A nanobody against a Flavobacterium lipocalin-like protein

A surface that mixes aromatic rings with carboxylates poses a double problem: a binder must cover the nonpolar groups without stripping the polar ones of water and leaving them unpaired. The site considered here, on a lipocalin-like domain-containing protein from Flavobacterium, presents this mixture across its strands and loops. All structures and changes in binding described are computed, and none is measured.

Target sequence: MKKLLYLFTFLMIILSSCSSDDSDGIAINSGNLLGKWYLKGGTTNNGSFENHTHDCTTNKDFQEFFNNGEITFNGYNTECSLDEIETSLWFLNGNTLTVTNTNFDPMIYEYEYVIESLTSNELILRETVSEPEGTFVYRSTYTRN

Starting nanobody sequence: EVQVVESGGGLVQPGGSLRLSCAASGFSSDFRISIMGWYRQAPGNQHERVAIIYSDGSTDYPDSVKGRFTISRDNAKNTGYLQMNSLKSEDTAVYYCATLFPTFSPVPLYYWGQGTQVTVSS

Predicted complex (target, then binder):
């Protein structure tokens, strides 16, 4: 299958409220993001936590941050072979993580996430998306193992 | 394995119409949450977005095709469509369909096909 990047037209309206977040975290910097983060699940608009379904019983799906600015998604099939590998670019500015697809022209997408929590074992990313029918807030949780 | 296959291209006269199809299969995610788009590339040019349809059915078009092209989807058949009317010579290009599945990862899953040629010529 030939790779063709295109732009998501999600409008990113980030409303910063005063939030004291907190105390269990490690420094939010590129070094502490590097490496593998396994998908645990997440919520939409403060709904119930939805577990990510891993098709392989022995290997978990993960994304991996690389020092060269690449981030990959790595998904296993039911036979525990890597079935889906996707690559994007990442950039960190303060607590804002920006993820873009690679070389698609004219349709490079760009997503902004707030690092809501970063500990030695857990990462929570929050994305706020404004659509015509309302604002959606996604929180995704990842673990080191 | 996820597959995305475009079809429906061909040779057509100016003012004519074509309907492109985009069949997606082999994915584990619900097709209804996907975003589908049509893109085109003429020789020597960059890719141009010509239509997007979001999971809620809303659509977006650039001015170059607005009013002439219509994107639609049939979620029961995992298929998207691009109706192209009032075709012009400048619409000549290879047309690609792409599908994108949001995930709980910051890296989305996206798939696209090999393209289908549309030639508008008298």
């Amino acid at each position: 299958m030939k790779k063709l990047l295109y732009l998501f037209t999600f409008l990113m309206i980030i409303l910063s409220s005063c939030s004291s977040d907190d105390s269990d975290g490690i420094a939010i910097n590129s070094g502490n993001l590097l490496g593998k983060w396994y998908l645990k699940g997440g919520t939409t608009n403060n709904g119930s936590f939805e577990n990510h379904t891993h098709d392989c019983t022995t290997n978990k799906d993960f994304q991996e941050f690389f020092n060269n600015g690449e981030i990959t998604f790595n998904g296993y099939n039911t036979e525990c072979s890597l079935d889906e590998i996707e690559t994007s670019l990442w950039f960190l500015n303060g607590n804002t993580l920006t993820v873009t697809n690679t070389n698609f022209d004219p349709m490079i997408y760009e997503y902004e996430y707030v690092i809501e929590s970063l500990t030695s074992n857990e990462l929570i990313l929050r994305e706020t998306v404004s659509e015509p029918e309302g604002t959606f807030v996604y929180r995704s949780t990842y673990t080191r193992n | 394995e996820v597959q995305v296959v475009e079809s429906g291209g061909g040779l057509v006269q100016p003012g004519g119409s074509l309907r492109l199809s985009c069949a997606a299969s082999g994915f584990s995610s619900d097709f209804r949450i996907s975003i589908m788009g049509w893109y085109r590339q003429a020789p020597g040019n960059q890719h141009e977005r010509v239509a997007i349809i979001y999971s809620d059915g809303s659509t977006d078009y650039p001015d170059s095709v607005k009013g002439r092209f219509t994107i639609s989807r049939d979620n029961a058949k995992n298929t998207g469509y691009l109706q192209m009317n009032s075709l012009k010579s400048e619409d000549t290009a290879v047309y690609y369909c792409a599908t994108l599945f949001p995930t709980f990862s910051p890296v989305p899953l996206y798939y696209w096909g090999q393209g289908t040629q549309v030639t508008v010529s008298s």

Residues are numbered sequentially along each chain, not by an antibody scheme. Each variant is made from the template, the best design so far. Initially, most contacts come from residues 104 to 111 of the binder's third complementarity-determining region (CDR3).

Against the starting template, Ala98Ile/Val107Ser likely loses heavily on binding. Of these CDR3 residues, Ala98 makes no steady contact, whereas Val107 lies against target Ile71, Thr72, Phe73, Glu86 and Ser88. Serine may be too polar for that partly hydrophobic patch, but the variant has no reliable modelled pose, and either substitution could be responsible.

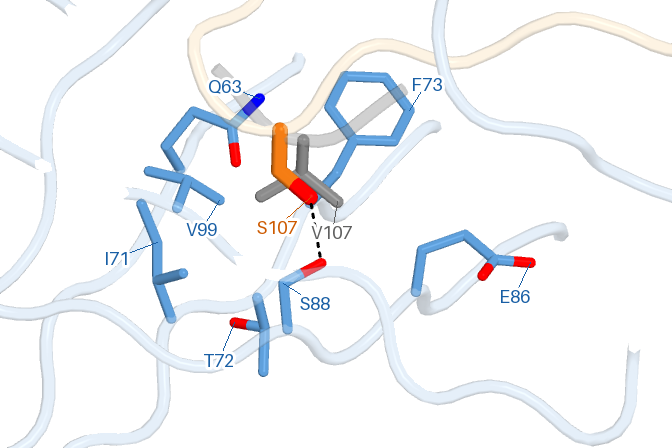
Val107Ser beside target Ile71, Phe73 and Glu86, with the old side chain gray, the new one orange and target residues blue. Throughout, dashed lines are the polar contacts of just the one model drawn; the text follows the consensus of the predictions, so the two can differ.

The binder bearing Phe104Val/Val107Ile is predicted to fall far short of the template. In CDR3, Phe104 covers target Gly41, Gly42 and His52, while its backbone hydrogen-bonds to Ser140 and Tyr142. Valine offers less surface there, and isoleucine may crowd position 107, although no dependable pose emerges to test either idea.

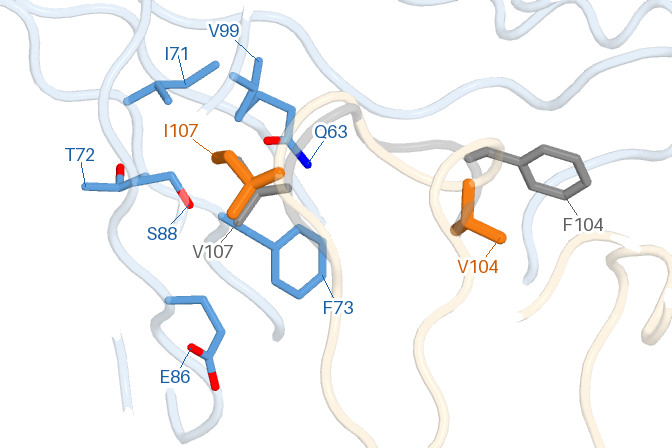
Val107Ile and Phe104Val, with target Ile71, Phe73 and Glu86.

Val107Ala/Tyr110Thr greatly weakens predicted affinity for the target. It trims the valine and removes the CDR3 ring that rests on target Glu86. Lost packing is a plausible cause, but the variant cannot be placed with confidence.

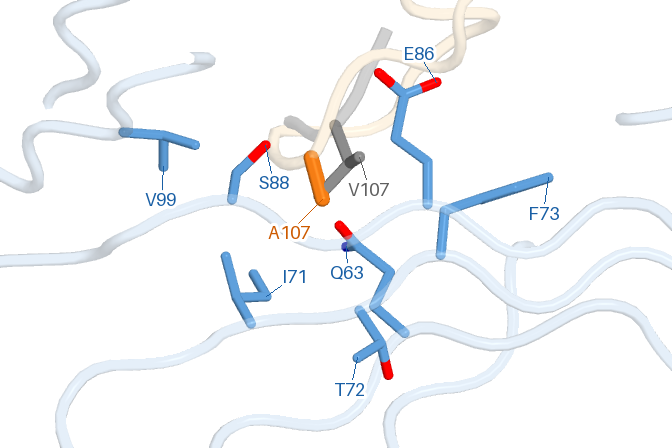
Val107Ala among target Ile71, Phe73 and Ser88.

Should Leu100Tyr/Ser105Leu be adopted, the target is expected to be held far more weakly. In CDR3, Leu100 grazes target Tyr111, and Ser105 fits against target Leu39 and Phe73. Both replacements are larger and may not be accommodated, though their contacts remain uncertain. The starting design is still the template.

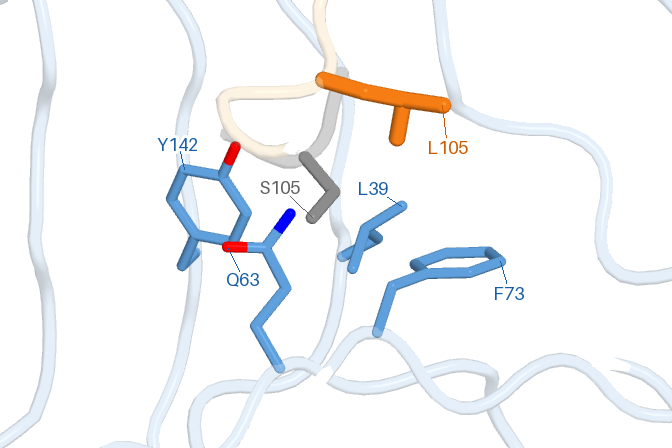
Ser105Leu beside target Leu39, Gln63, Phe73 and Tyr142.

With Leu100Arg/Pro102Arg on the binder, predicted binding rises. Arg100 lies along target Tyr111. Where the CDR3 proline had no steady partner, Arg102 forms a salt bridge with target Glu127 and meets Tyr138. The pose also shifts, pairing binder Arg32 with target Glu131. Charge complementarity probably helps, but neither substitution is isolated. Both enter the template.

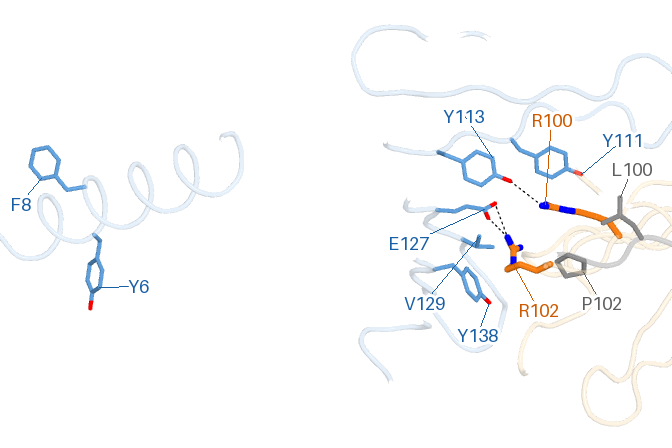
Leu100Arg/Pro102Arg with target Tyr111, Glu127 and Tyr138.

Against the target, the Phe31Pro/Gly37Tyr variant is computed to perform on par with the template. In CDR1, position 31 has no lasting contact before or after, while Tyr37 leans on target Met107, which glycine only brushed. The added contact brings no evident benefit, and neither substitution is kept.

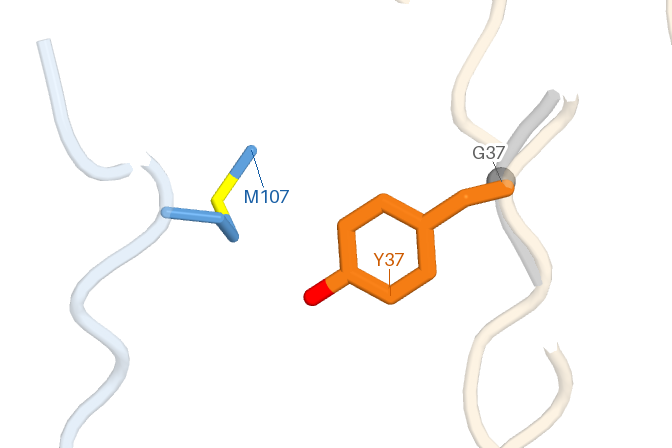
Gly37Tyr beside target Met107.

Compared with the template, Gly37Val likely ties on binding. Valine also reaches target Met107, suggesting that covering this flexible loop side chain from here is worth little. The binder keeps Gly37.

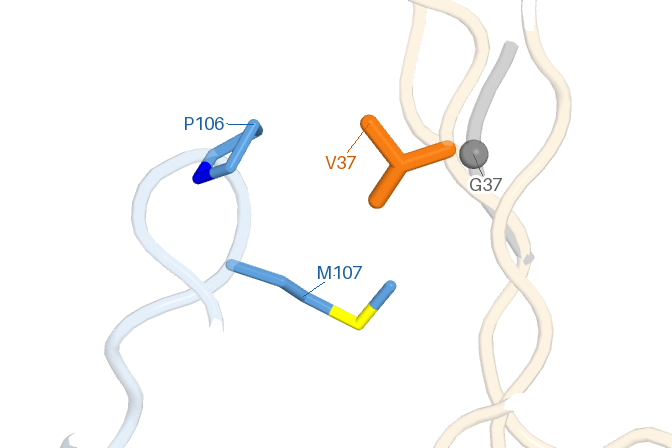
Gly37Val near target Pro106 and Met107.

The binder bearing Arg100Glu/Phe104Trp is predicted to outperform the template by a wide margin. Glu100 hydrogen-bonds to target Tyr111 and touches target Phe104. Trp104 preserves the backbone hydrogen bonds and spreads beyond target Gly41 and Gly42 to Thr43, Tyr138 and Ser140. A carboxylate suits a tyrosine hydroxyl, and glycines leave room for a broad indole, so either could contribute. Although binder Arg32 loses its salt bridge, the pair is carried forward.

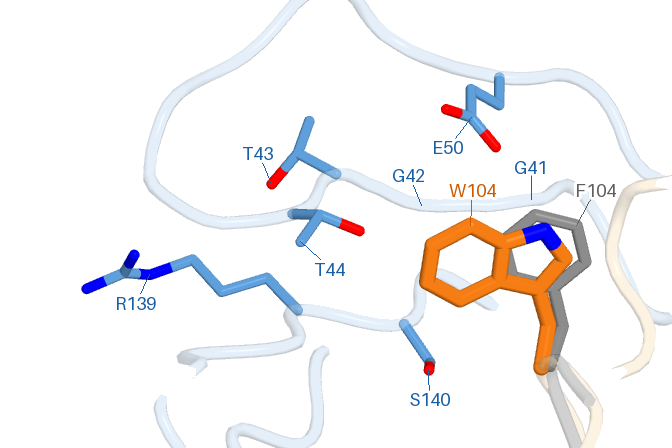
Phe104Trp with target Gly41, Gly42, Thr43 and Ser140.

Ser55Arg/Ser105Gly weakens modelled affinity and is set aside. In CDR2, Arg55 turns a marginal contact into salt bridges with target Glu127 and Glu131. Gly105, however, gives up serine's hydrogen bond to target Gln63 and its close fit against Leu39 and Phe73. That loss, perhaps with greater loop flexibility, may outweigh the new charge pairs.

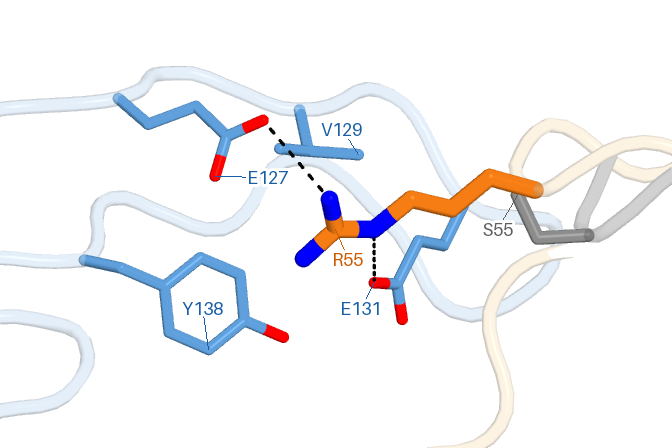
Ser55Arg near target Glu127, Val129 and Glu131.

If Arg102Lys/Val107Phe is adopted, the predicted hold on the target becomes much weaker. Lys102 retains arginine's links to target Tyr113 and Glu127 but leaves Tyr111. Phe107 touches more of the target than valine does, yet binder Ser105 and Leu109 lose contact with target Leu39 and Glu86, respectively. The ring may be displacing its neighbours. The template stands.

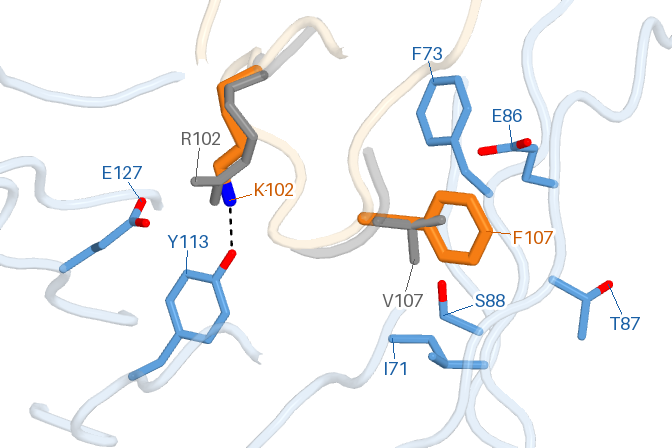
Arg102Lys/Val107Phe with target Ile71, Phe73, Tyr113 and Glu127.

With Glu100Arg/Tyr110Val on the binder, computed binding falls. Arg100 still hydrogen-bonds to target Tyr111, but Val110 loses tyrosine's packing against target Asn103 and Phe104. Binder residues 35 and 100 also part from that phenylalanine, and binder Glu1 approaches the like-charged target Asp83. A looser grip on the target loop may explain the result, and the pair is dropped.

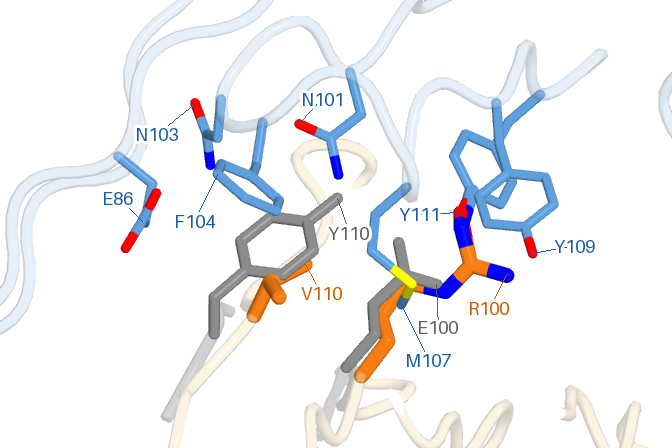
Glu100Arg/Tyr110Val with target Asn103, Phe104 and Tyr111.

The Trp104Val/Tyr110Ser variant is predicted to perform about as well as the template, which is retained. Val104 packs only against target Leu39 and Gly41 but keeps the backbone hydrogen bonds. Ser110 still touches target Phe104, and both it and binder Glu100 gain hydrogen bonds to target Asn101. These may offset the lost aromatic surface; the indole appears dispensable in this combination.

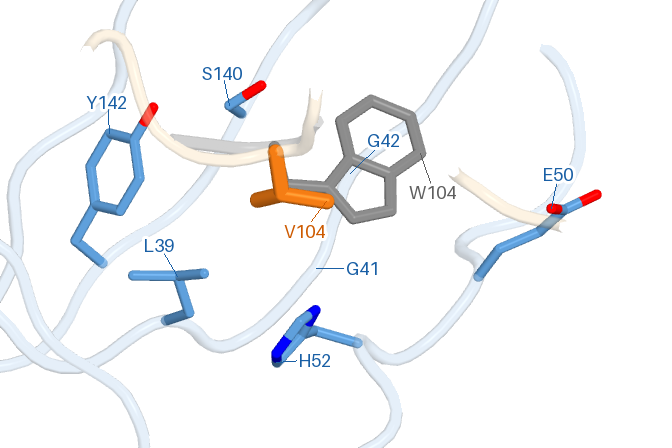
Trp104Val beside target Leu39, Gly41, Ser140 and Tyr142.

Against the template, Tyr54Glu likely wins on binding. The CDR2 tyrosine rests on target Met107 and Tyr109, whereas glutamate stays against Tyr109 and hydrogen-bonds to it. Binder Tyr39 also gains a hydrogen bond to the backbone of target Phe104, and binder Ser55 gains one to target Glu131. The benefit belongs to this single substitution, though it may act partly through those neighbours. Glu54 joins the template.

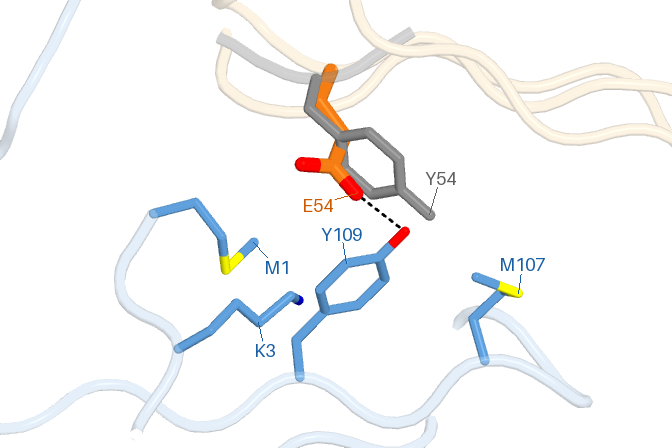
Tyr54Glu beside target Met107 and Tyr109.

The binder bearing Glu100Leu/Tyr110Val is expected to perform like the template. Leu100 loses the hydrogen bond to target Tyr111, and binder Glu54 leaves target Tyr109. Val110 gives up target Glu86 but here stays against Asn103 and Phe104. New packing against target Pro106 and Met107 may compensate. Neither substitution is kept.

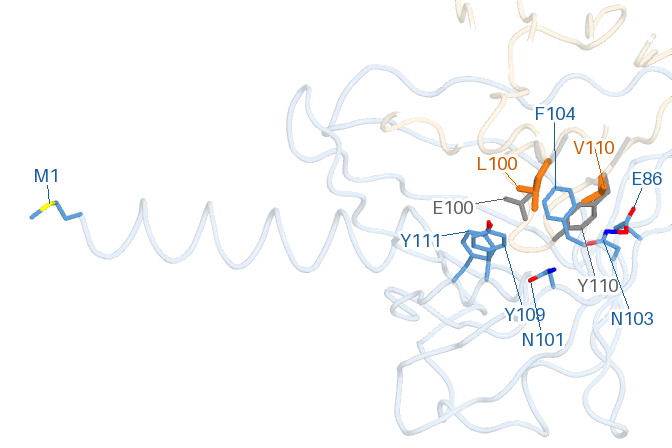
Glu100Leu/Tyr110Val with target Glu86, Asn103, Phe104 and Tyr111.

Ile52Leu/Glu100Arg sharply lowers predicted affinity and is discarded. Residue 52, in CDR2, moves from target Phe104 to Met107 and Tyr109, while Arg100 keeps only its packing against target Tyr111. Binder Ile35 and Tyr39 also lose target Phe104, again suggesting that releasing this loop residue is costly.

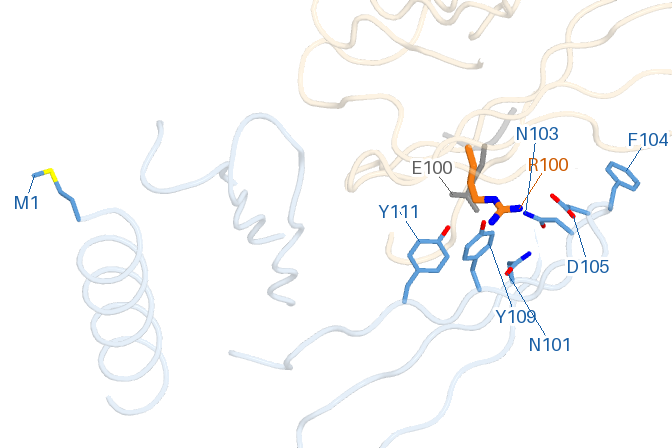
Glu100Arg near target Phe104, Tyr109 and Tyr111.

Should Ser55Thr/Arg102Ser be adopted, the target is expected to be held about equally tightly. Thr55 touches target Glu131 without serine's hydrogen bond, and Ser102 loses arginine's contacts with target Tyr111, Tyr113 and Glu127. The contacts do not explain why these losses cost so little. The template is unchanged.

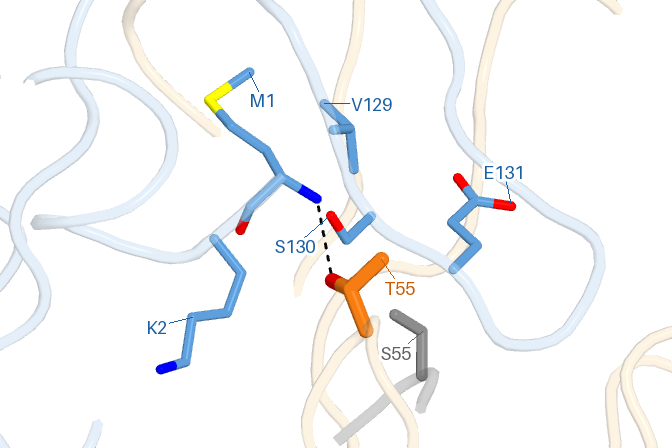
Ser55Thr near target Val129, Ser130 and Glu131.

The best design overall carries Tyr54Glu/Leu100Glu/Pro102Arg/Phe104Trp and is predicted, with a confidently modelled interface, to bind far better than the starting nanobody.

Final sequence: EVQVVESGGGLVQPGGSLRLSCAASGFSSDFRISIMGWYRQAPGNQHERVAIIESDGSTDYPDSVKGRFTISRDNAKNTGYLQMNSLKSEDTAVYYCATEFRTWSPVPLYYWGQGTQVTVSS

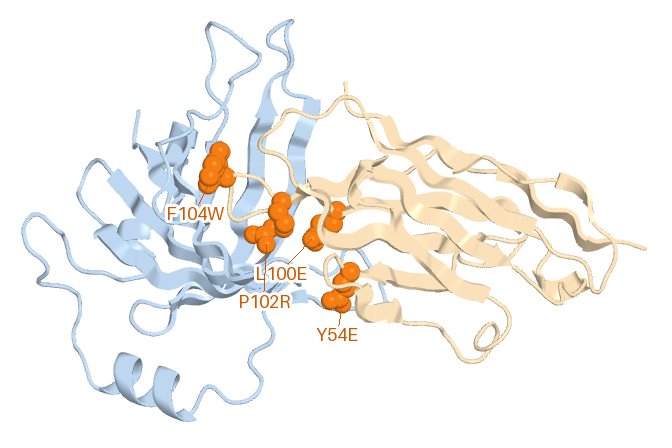
The final complex, with the target pale blue, the binder pale orange and side chains that differ from the start as orange spheres.

The predictions favor a binder whose CDR3 carries the interface along the target's strands. At binder position 105 they favor a small hydrogen-bonding serine, and at 107 a valine against target Ile71 and Phe73. Every variant altering either fares worse, although each includes a second substitution. Binder position 104 supplies backbone hydrogen bonds to target Ser140 and Tyr142; tryptophan fits well there, but valine serves when accompanied by Ser110.

Around this core, the predictions favor glutamate at binder positions 54 and 100, facing target Tyr109 and Tyr111, with the cleaner evidence at 54. Binder Arg102 complements target Glu127, though both it and Glu100 can be replaced in some combinations. The changes to avoid are resizing residues 105 and 107, restoring arginine in place of Glu100, and uncovering target Phe104. Extra bulk at binder position 37 brings no predicted gain, and added salt bridges do not guarantee one.